The target is a DUF2325 domain-containing protein from Peptostreptococcaceae.

Target sequence: MSIVIYGGHDRMERIYIDEAKKIGLKAKVYTYGRNDMTKSIGKSDMVLIFTDTISHKIASTISKEAKKKNIPVIVCHNSSKTSFKNTIKEFVS

Starting minibinder sequence: MSKKAKKAVKAAKKLIEEGKKDPKYRKSFEKILEALNKALKSEDPAQAFAKVIIRAFVAEYKANKKMKKIYKKIIPNLKILYNLAS

This is the structural model for those sequences.
């Protein structure tokens, strides 16, 4: 099962991947906007957007592409380790 | 609620009741049902339905071969509800 994560901090990328793996999610992380960032959405099972670290314009682009592909989007306001863990814990508790 | 949404809810609930017949998985399906009912009453139904879908995906990943089939049938109905809400 795969998740694509948009936003967060570069130094946190390994942490996001490791925490997702604990609950069976293979994560791909885009900590900033790239020209090809939406190519991974169609292959994913879900999308997570950290709104504290990614622009509203980029978040809107991601949300529109995910909606076209019928991929669920989770909005996470805080990109901290604790906030990320709590958010994904809701999927398994 | 639209006719399409009512059909998706009914289909999802019927499949949840089928899954609850297995005692090993009853609690998992009850949690999906609880989350679905909360999402139907939510002030942000798109986010709530997205969380229900993801819960069903994680449950399906962990399930045995027989029960995976039931979770896989529930997910499309939840996606209909998510799409209508978003």
């Amino acid at each position: 099962m795969s998740i694509v994560i948009y936003g967060g901090h570069d130094r946190m990328e390994r942490i996001y991947i490791d925490e997702a793996k604990k609950i069976g999610l293979k994560a791909k992380v885009y900590t900033y906007g790239r020209n090809d960032m939406t190519k991974s959405i169609g292959k994913s099972d879900m999308v997570l957007i950290f709104t504290d670290t990614i622009s509203h314009k980029i978040a809107s682009t991601i949300s529109k592409e995910a909606k076209k592909k019928n991929i669920p989007v989770i909005v996470c306001h805080n990109s901290s380790k604790t906030s990320f863990k709590n958010t994904i814990k809701e999927f398994v508790s | 609620m639209s006719k399409k949404a009512k059909k998706a809810v009914k289909a999802a609930k019927k499949l949840i009741e089928e899954g609850k017949k297995d005692p090993k998985y009853r609690k998992s399906f009850e949690k999906i049902l609880e989350a679905l009912n909360k999402a139907l009453k939510s002030e942000d139904p798109a986010q709530a339905f997205a969380k229900v879908i993801i819960r069903a995906f994680v449950a399906e990943y962990k399930a045995n071969k027989k029960m995976k089939k039931i979770y896989k049938k529930i997910i499309p109905n939840l996606k209909i509800l998510y799409n209508l809400a978003s």

The structures described here and the effect of every sequence change are inferred by computation, not measured.

The first mutant carries K31R, in helix 2 of the binder, where Lys31 rests against the target's Ser93 and hydrogen-bonds to its backbone. Taken alone, this mutant may well be expected to bind as tightly as the starting design, which remains the current lead. Arg31 only grazes Ser93. Since the hydrogen bond disappears at no evident cost, it probably contributes little.

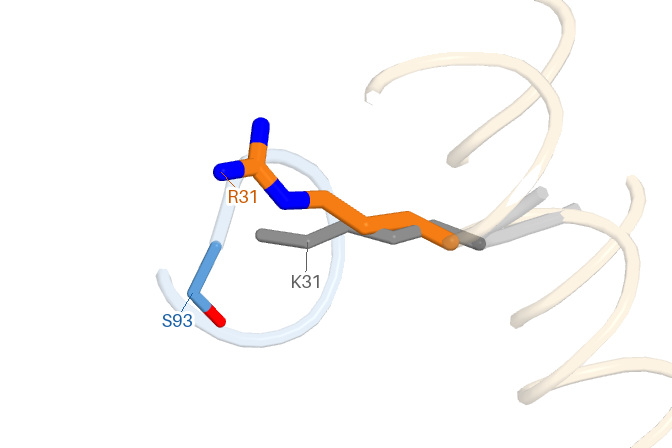
K31R beside the target's Ser93, with the old side chain in gray, the new one in orange and target residues in blue. The close-ups each come from a single predicted structure, whose polar contacts are dashed; a bond that most other predictions lack is treated as absent in the text.

The swap K79R falls in binder helix 4, where Lys79 lies against Asn70 in a target loop. This mutant is one to drop, as it is predicted to bind worse. Arg79 forms a hydrogen bond to the backbone of Asn70, so the contacts alone do not explain the loss. Perhaps the broad, charged tip of arginine is more costly to draw out of water than that bond can repay.

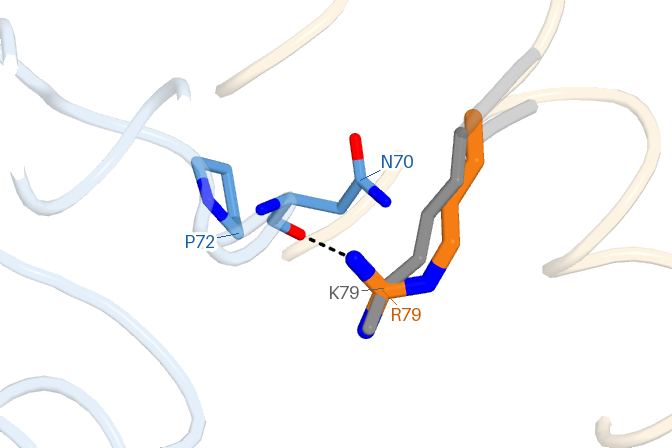
K79R, shown with the target's Asn70 and Pro72.

K79S replaces the same lysine, and its contact with the target's Asn70, with a small polar residue. Predicted affinity stands level with that of the current lead, and the swap is not kept. Ser79 makes no lasting contact with the target. This suggests that lysine brings little net benefit here, even though it touches the target.

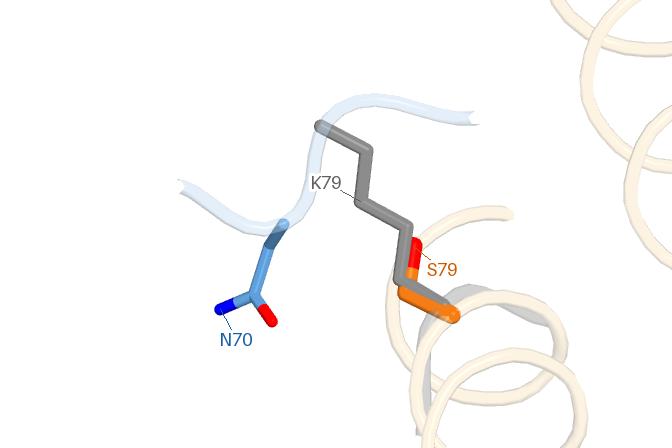
K79S, shown with the target's Asn70.

A50I enlarges a side chain in binder helix 3, where the methyl group of Ala50 sits against Ile74 on a target strand. The swap appears to impair predicted binding severely and is discarded. The mutant cannot be placed on the target with confidence, so there are no new contacts to interpret. A likely reason is that the helix runs too close to the strand to admit a branched side chain.

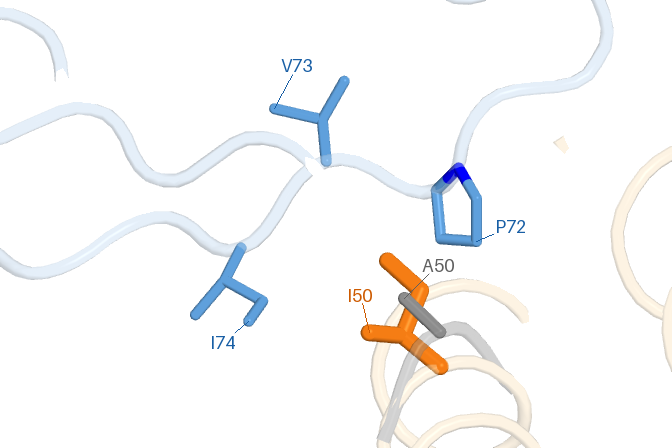
A50I, shown with the target's Pro72, Val73 and Ile74.

One helical turn along, I54K changes the binder's Ile54, which nestles among the target's Met46, Ile74 and Phe91. Modelled binding is far worse than that of the current lead, so isoleucine stays. Again no reliable arrangement of the complex emerges. Those target side chains form a hydrophobic patch, and a lysine pressed into it would probably have to shed water with little to compensate its charge.

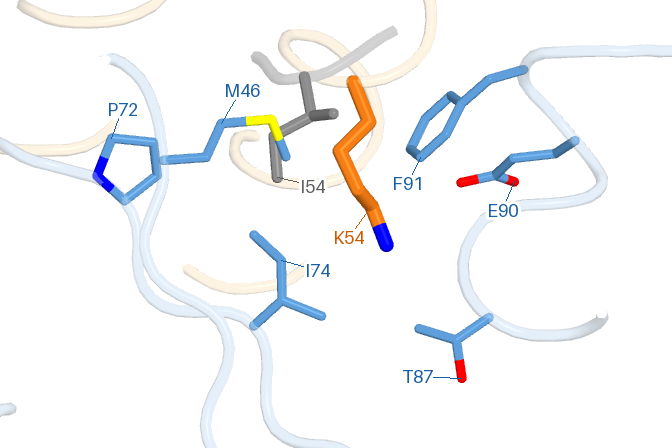
I54K among the target's Met46, Pro72, Ile74, Thr87, Glu90 and Phe91.

K79M returns to the binder lysine that lies against the target's Asn70. On this prediction, the mutant may well bind far more tightly, and it becomes the current lead. Met79 also lies against Asn70, so the partner is unchanged and the explanation has to be inferred. Methionine offers roughly the reach of lysine without a charge to keep hydrated. Serine also removes the charge but gains nothing, which suggests that the position rewards a side chain that is both neutral and long enough to make contact.

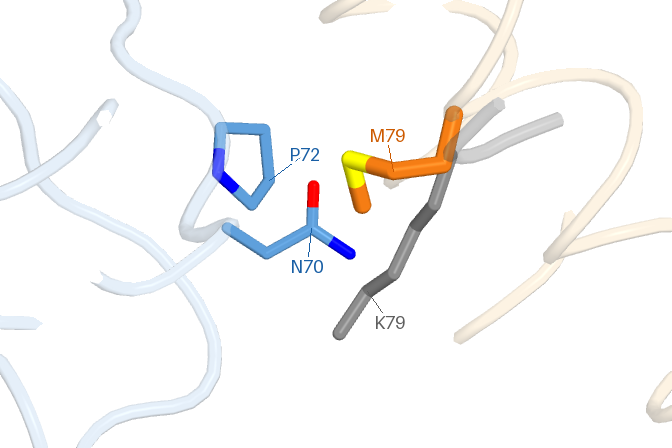
K79M, shown with the target's Asn70 and Pro72.

With Met79 carried forward, Q47M alters binder helix 3. Gln47 lies along the target's Ile74 and Val75 and hydrogen-bonds to the backbone of Val73 and Val75. The mutant is dropped, with much weaker binding predicted. Met47 still touches Ile74 and Val75, but the hydrogen bonds are gone. A glutamine amide can both donate to and accept from the backbone of a strand, and a nonpolar side chain of similar size seems to be no substitute.

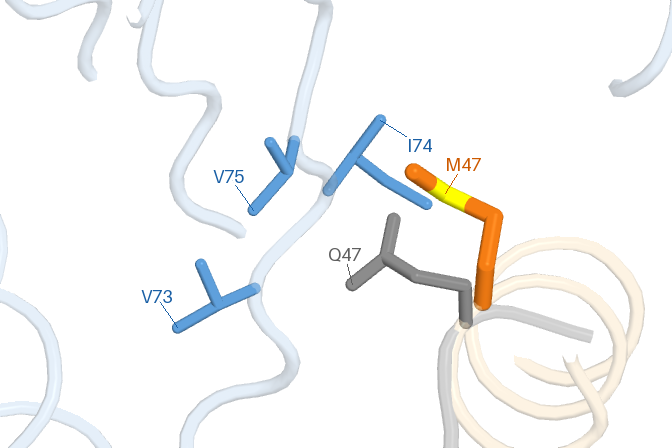
Q47M beside the target's Val73, Ile74 and Val75.

A50I is now made in the Met79 background, replacing the binder alanine that faces the target's Ile74. Computed affinity stands far below that of the current lead, and Ala50 is retained. As before, the binder finds no trustworthy placement. The gain at position 79 evidently cannot offset what is probably crowding between helix and strand.

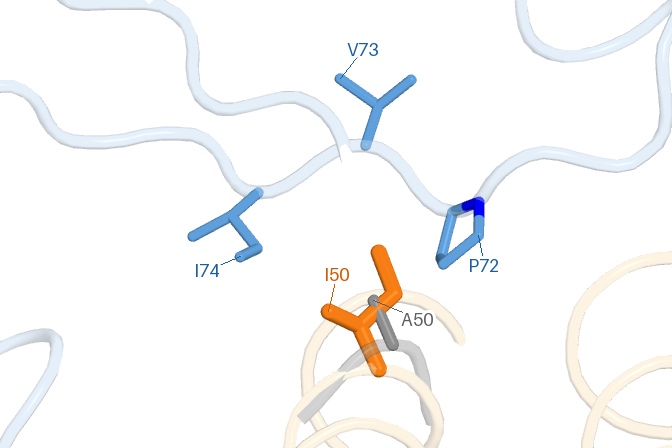
A50I in the Met79 background, with the target's Pro72, Val73 and Ile74.

M79Y puts an aromatic ring where the binder's Met79 meets the target's Asn70. The swap appears to impair modelled binding greatly, so methionine stays. Tyr79 touches the target's Asn70 and Pro72 and hydrogen-bonds to the Asn70 backbone. Elsewhere, the binder's Ile54 gains contact with Pro72, while its Asn83 loses a hydrogen bond to Asn70. The bulky ring may disturb the way helix 4 sits on this loop. As with arginine, a new hydrogen bond is no guarantee of a better design.

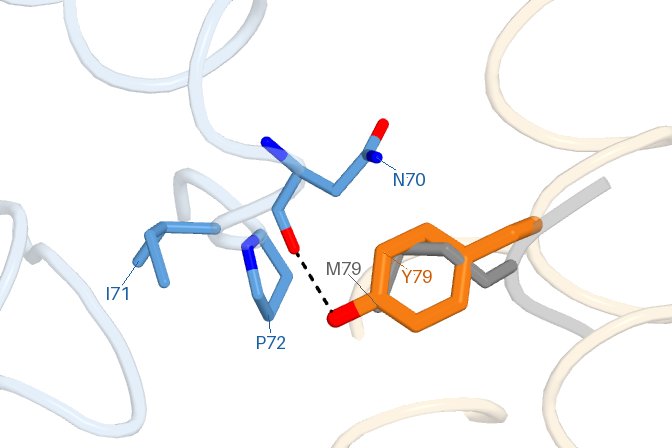
M79Y beside the target's Asn70, Ile71 and Pro72.

F57K changes a residue in binder helix 3 that, in the current lead, leans on the target's Met1 and Pro72. Predicted binding after the swap is better, and this mutant, carrying both Lys57 and Met79, takes over as the current lead. Lys57 gives up the ring's contacts and hydrogen-bonds to the backbone of the target's Asp45. A flexible, positive side chain may suit the surroundings of an acidic loop residue, but the benefit could equally come from removing the ring.

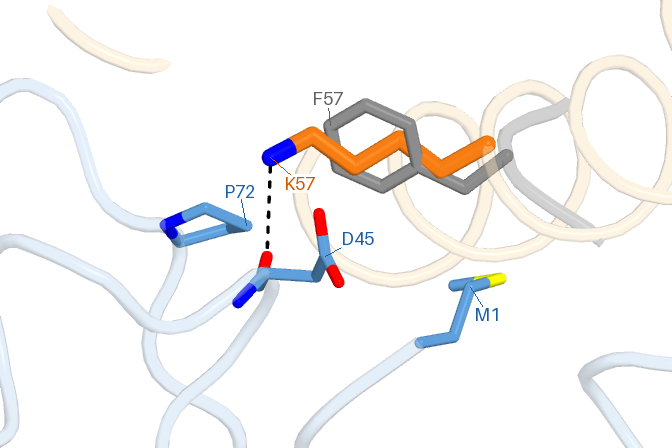
F57K, shown with the target's Met1, Asp45 and Pro72.

Q47M is next applied to this new lead, in which the binder's Gln47 still bonds to the backbone of the target's Val73 and Val75 and touches Ile74 and Val75. Taken alone, the prediction says this mutant may well bind less tightly, and it is set aside. The binder settles in a different orientation, with Met47 against the target's Lys22. That shift supports the idea that the glutamine helps hold the binder in register with the strand.

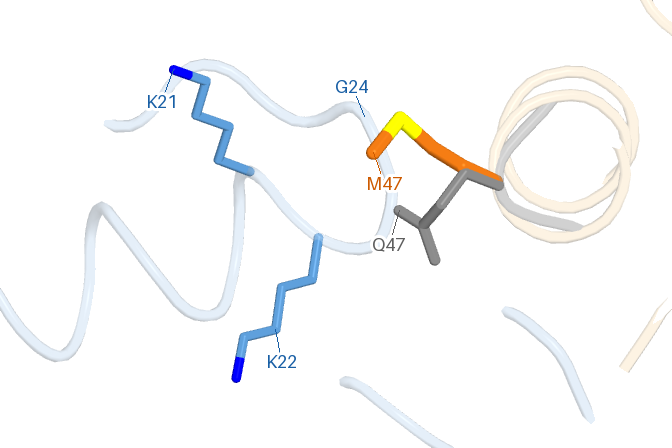
Q47M with the old binder laid onto the new pose, near the target's Lys21, Lys22 and Gly24.

Y82W enlarges an aromatic residue in binder helix 4, where Tyr82 rests on the target's Pro72 and hydrogen-bonds to the backbone of Val73. The mutant brings no predicted gain and no loss, so tyrosine is retained. Trp82 spreads across the target's Lys67, Asn70, Ile71 and Pro72, and the backbone of the binder's Ser86 gains a hydrogen bond to Lys67. However, neither Trp82 nor the binder's Gln47 now bonds to Val73. Broader packing may roughly balance the lost polar contacts.

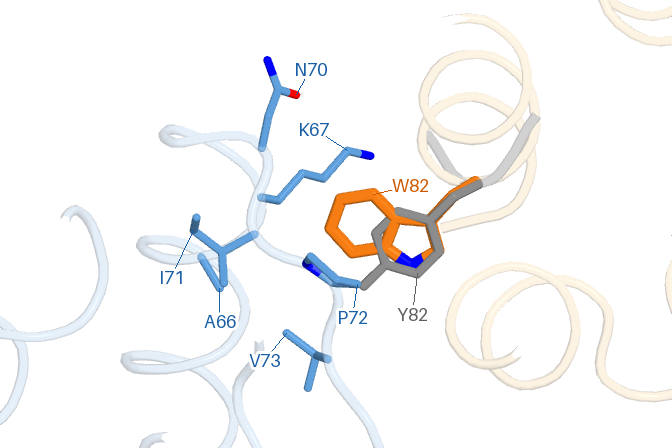
Y82W among the target's Ala66, Lys67, Asn70, Ile71, Pro72 and Val73.

A50L replaces the binder's Ala50, which in the current lead only brushes the target's Pro72, Val73 and Ile74. Expected affinity stands far below that of the current lead, and the swap is rejected. The binder docks differently, bringing Leu50 against the target's Ile23 and Val92. Leucine and isoleucine branch at different points yet both fare badly, so size is the likely problem. A residue with only faint contacts can matter simply by being small.

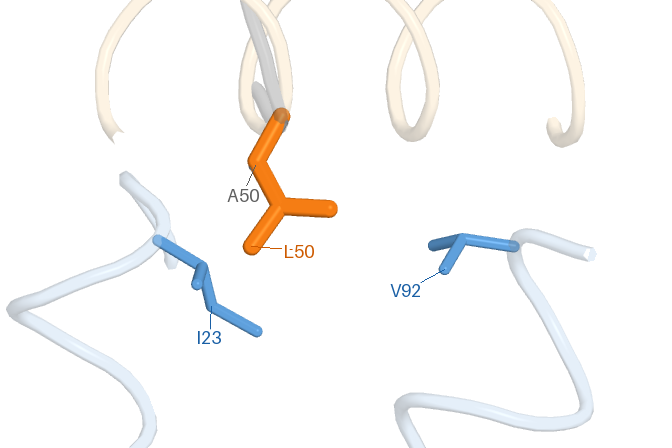
A50L with the old binder laid onto the new pose, near the target's Ile23 and Val92.

I54M places an unbranched side chain where the binder's Ile54 contacts the target's Met46, Pro72, Ile74 and Phe91. The swap appears to have no effect on predicted binding and is not carried forward. Met54 keeps Met46 and Phe91, and trades Pro72 and Ile74 for the target's Leu25. Set beside the lysine mutant, this suggests that the patch needs hydrophobic character but allows some freedom of shape.

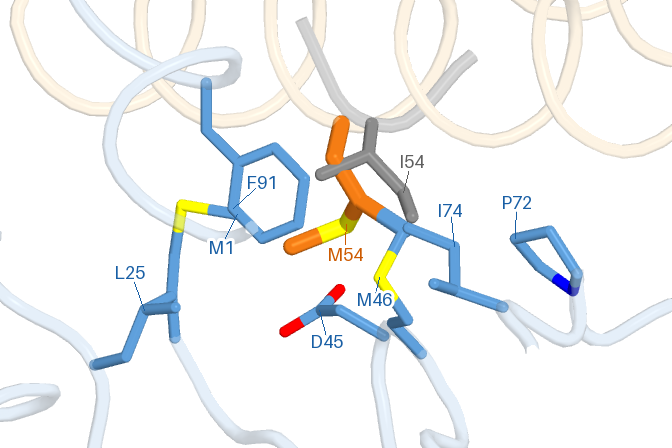
I54M among target residues including Leu25, Met46, Pro72, Ile74 and Phe91.

K57I exchanges the binder lysine that hydrogen-bonds to the backbone of the target's Asp45 for a nonpolar residue. Computed binding is on par with that of the current lead, which keeps Lys57. Ile57 makes only glancing contact with the target's Met1, Asp45 and Pro72. Both the charge and the hydrogen bond therefore seem dispensable, and the earlier gain from F57K more likely reflects removal of the phenylalanine ring.

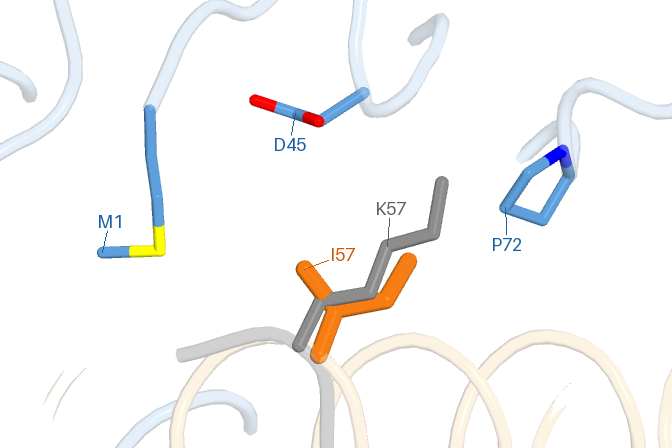
K57I, shown with the target's Met1, Asp45 and Pro72.

N83H lies in binder helix 4, where Asn83 hydrogen-bonds to the target's Asn70. As modelled, this mutant may well bind as tightly as the current lead, which is unchanged. His83 preserves a hydrogen bond to Asn70 and also touches the target's Lys67. A ring nitrogen can plausibly stand in for the amide, while the added contact with a flexible lysine seems to be worth little.

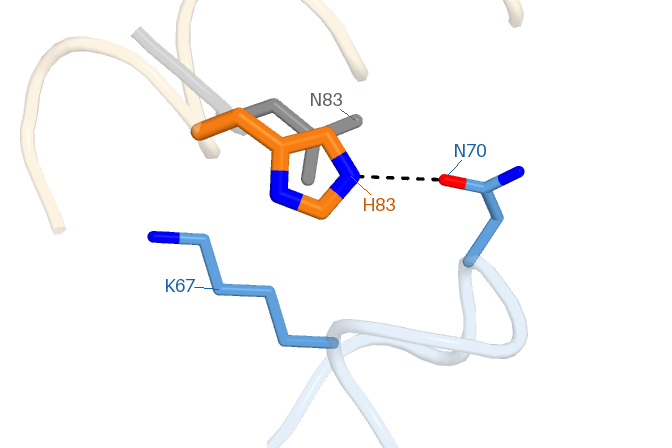
N83H beside the target's Lys67 and Asn70.

N83Q lengthens the same binder amide, the partner of the target's Asn70, by one carbon. The prediction is neither gain nor loss, and Asn83 stays. Gln83 keeps the bond to Asn70, lies against the target's Lys67 and hydrogen-bonds to its backbone, while the binder's Ser86 also comes to rest on Lys67. The cost of ordering a longer side chain may cancel these additions, though the contacts themselves do not settle the matter.

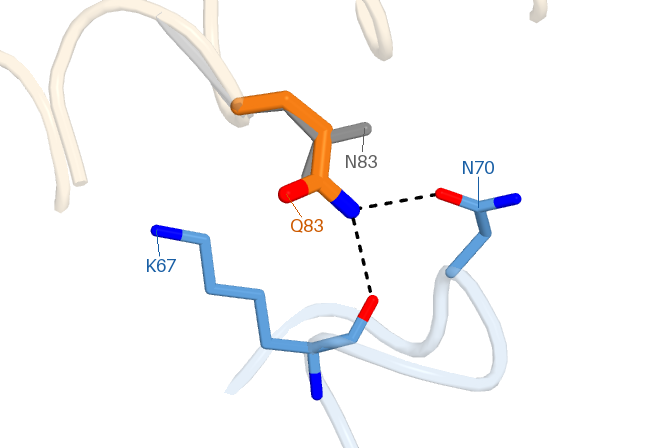
N83Q beside the target's Lys67 and Asn70.

The best design of the series is the starting minibinder with F57K and K79M. It is predicted to bind far better than the start, and its interface is modelled with confidence.

Final sequence: MSKKAKKAVKAAKKLIEEGKKDPKYRKSFEKILEALNKALKSEDPAQAFAKVIIRAKVAEYKANKKMKKIYKKIIPNLMILYNLAS

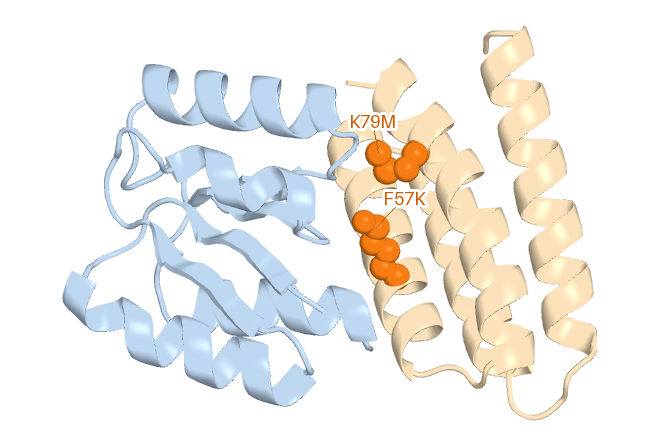
The whole final complex, with the target in pale blue, the binder in pale orange and the side chains that differ from the start as orange spheres.

Against this target, the predictions favor a binder whose helix 3 fits closely along the strand from Val73 to Val75 and covers the neighboring hydrophobic patch. Binder position 47 does best with glutamine, which can hydrogen-bond to the strand's backbone, and position 50 with a side chain as small as alanine. Position 54 calls for a hydrophobic residue, either isoleucine or methionine, against the target's Met46 and Phe91. In helix 4, the favored residue at position 79 is methionine, slender and uncharged, lying against the target's Asn70.

Other binder positions appear more permissive. Lysine or isoleucine serves at 57, lysine or arginine at 31, tyrosine or tryptophan at 82, and asparagine, histidine or glutamine at 83. The modelled interface also includes a salt bridge from the binder's Lys51 to the target's Glu90, and hydrogen bonds from the binder's Arg55 to the target backbone at Glu90 and Ser93. The binder's Ile53 rests on the target's Pro72, and the binder's Val58 and Tyr61 on the target's Met1. None of these residues is varied here, so their importance is untested.

The predictions disfavor bulk at binder position 50, a lysine at 54, loss of the amide at 47, phenylalanine at 57, and arginine or tyrosine at 79. They tend to reward side chains whose size and polarity match the local surface, whereas extra contacts alone often bring no predicted gain.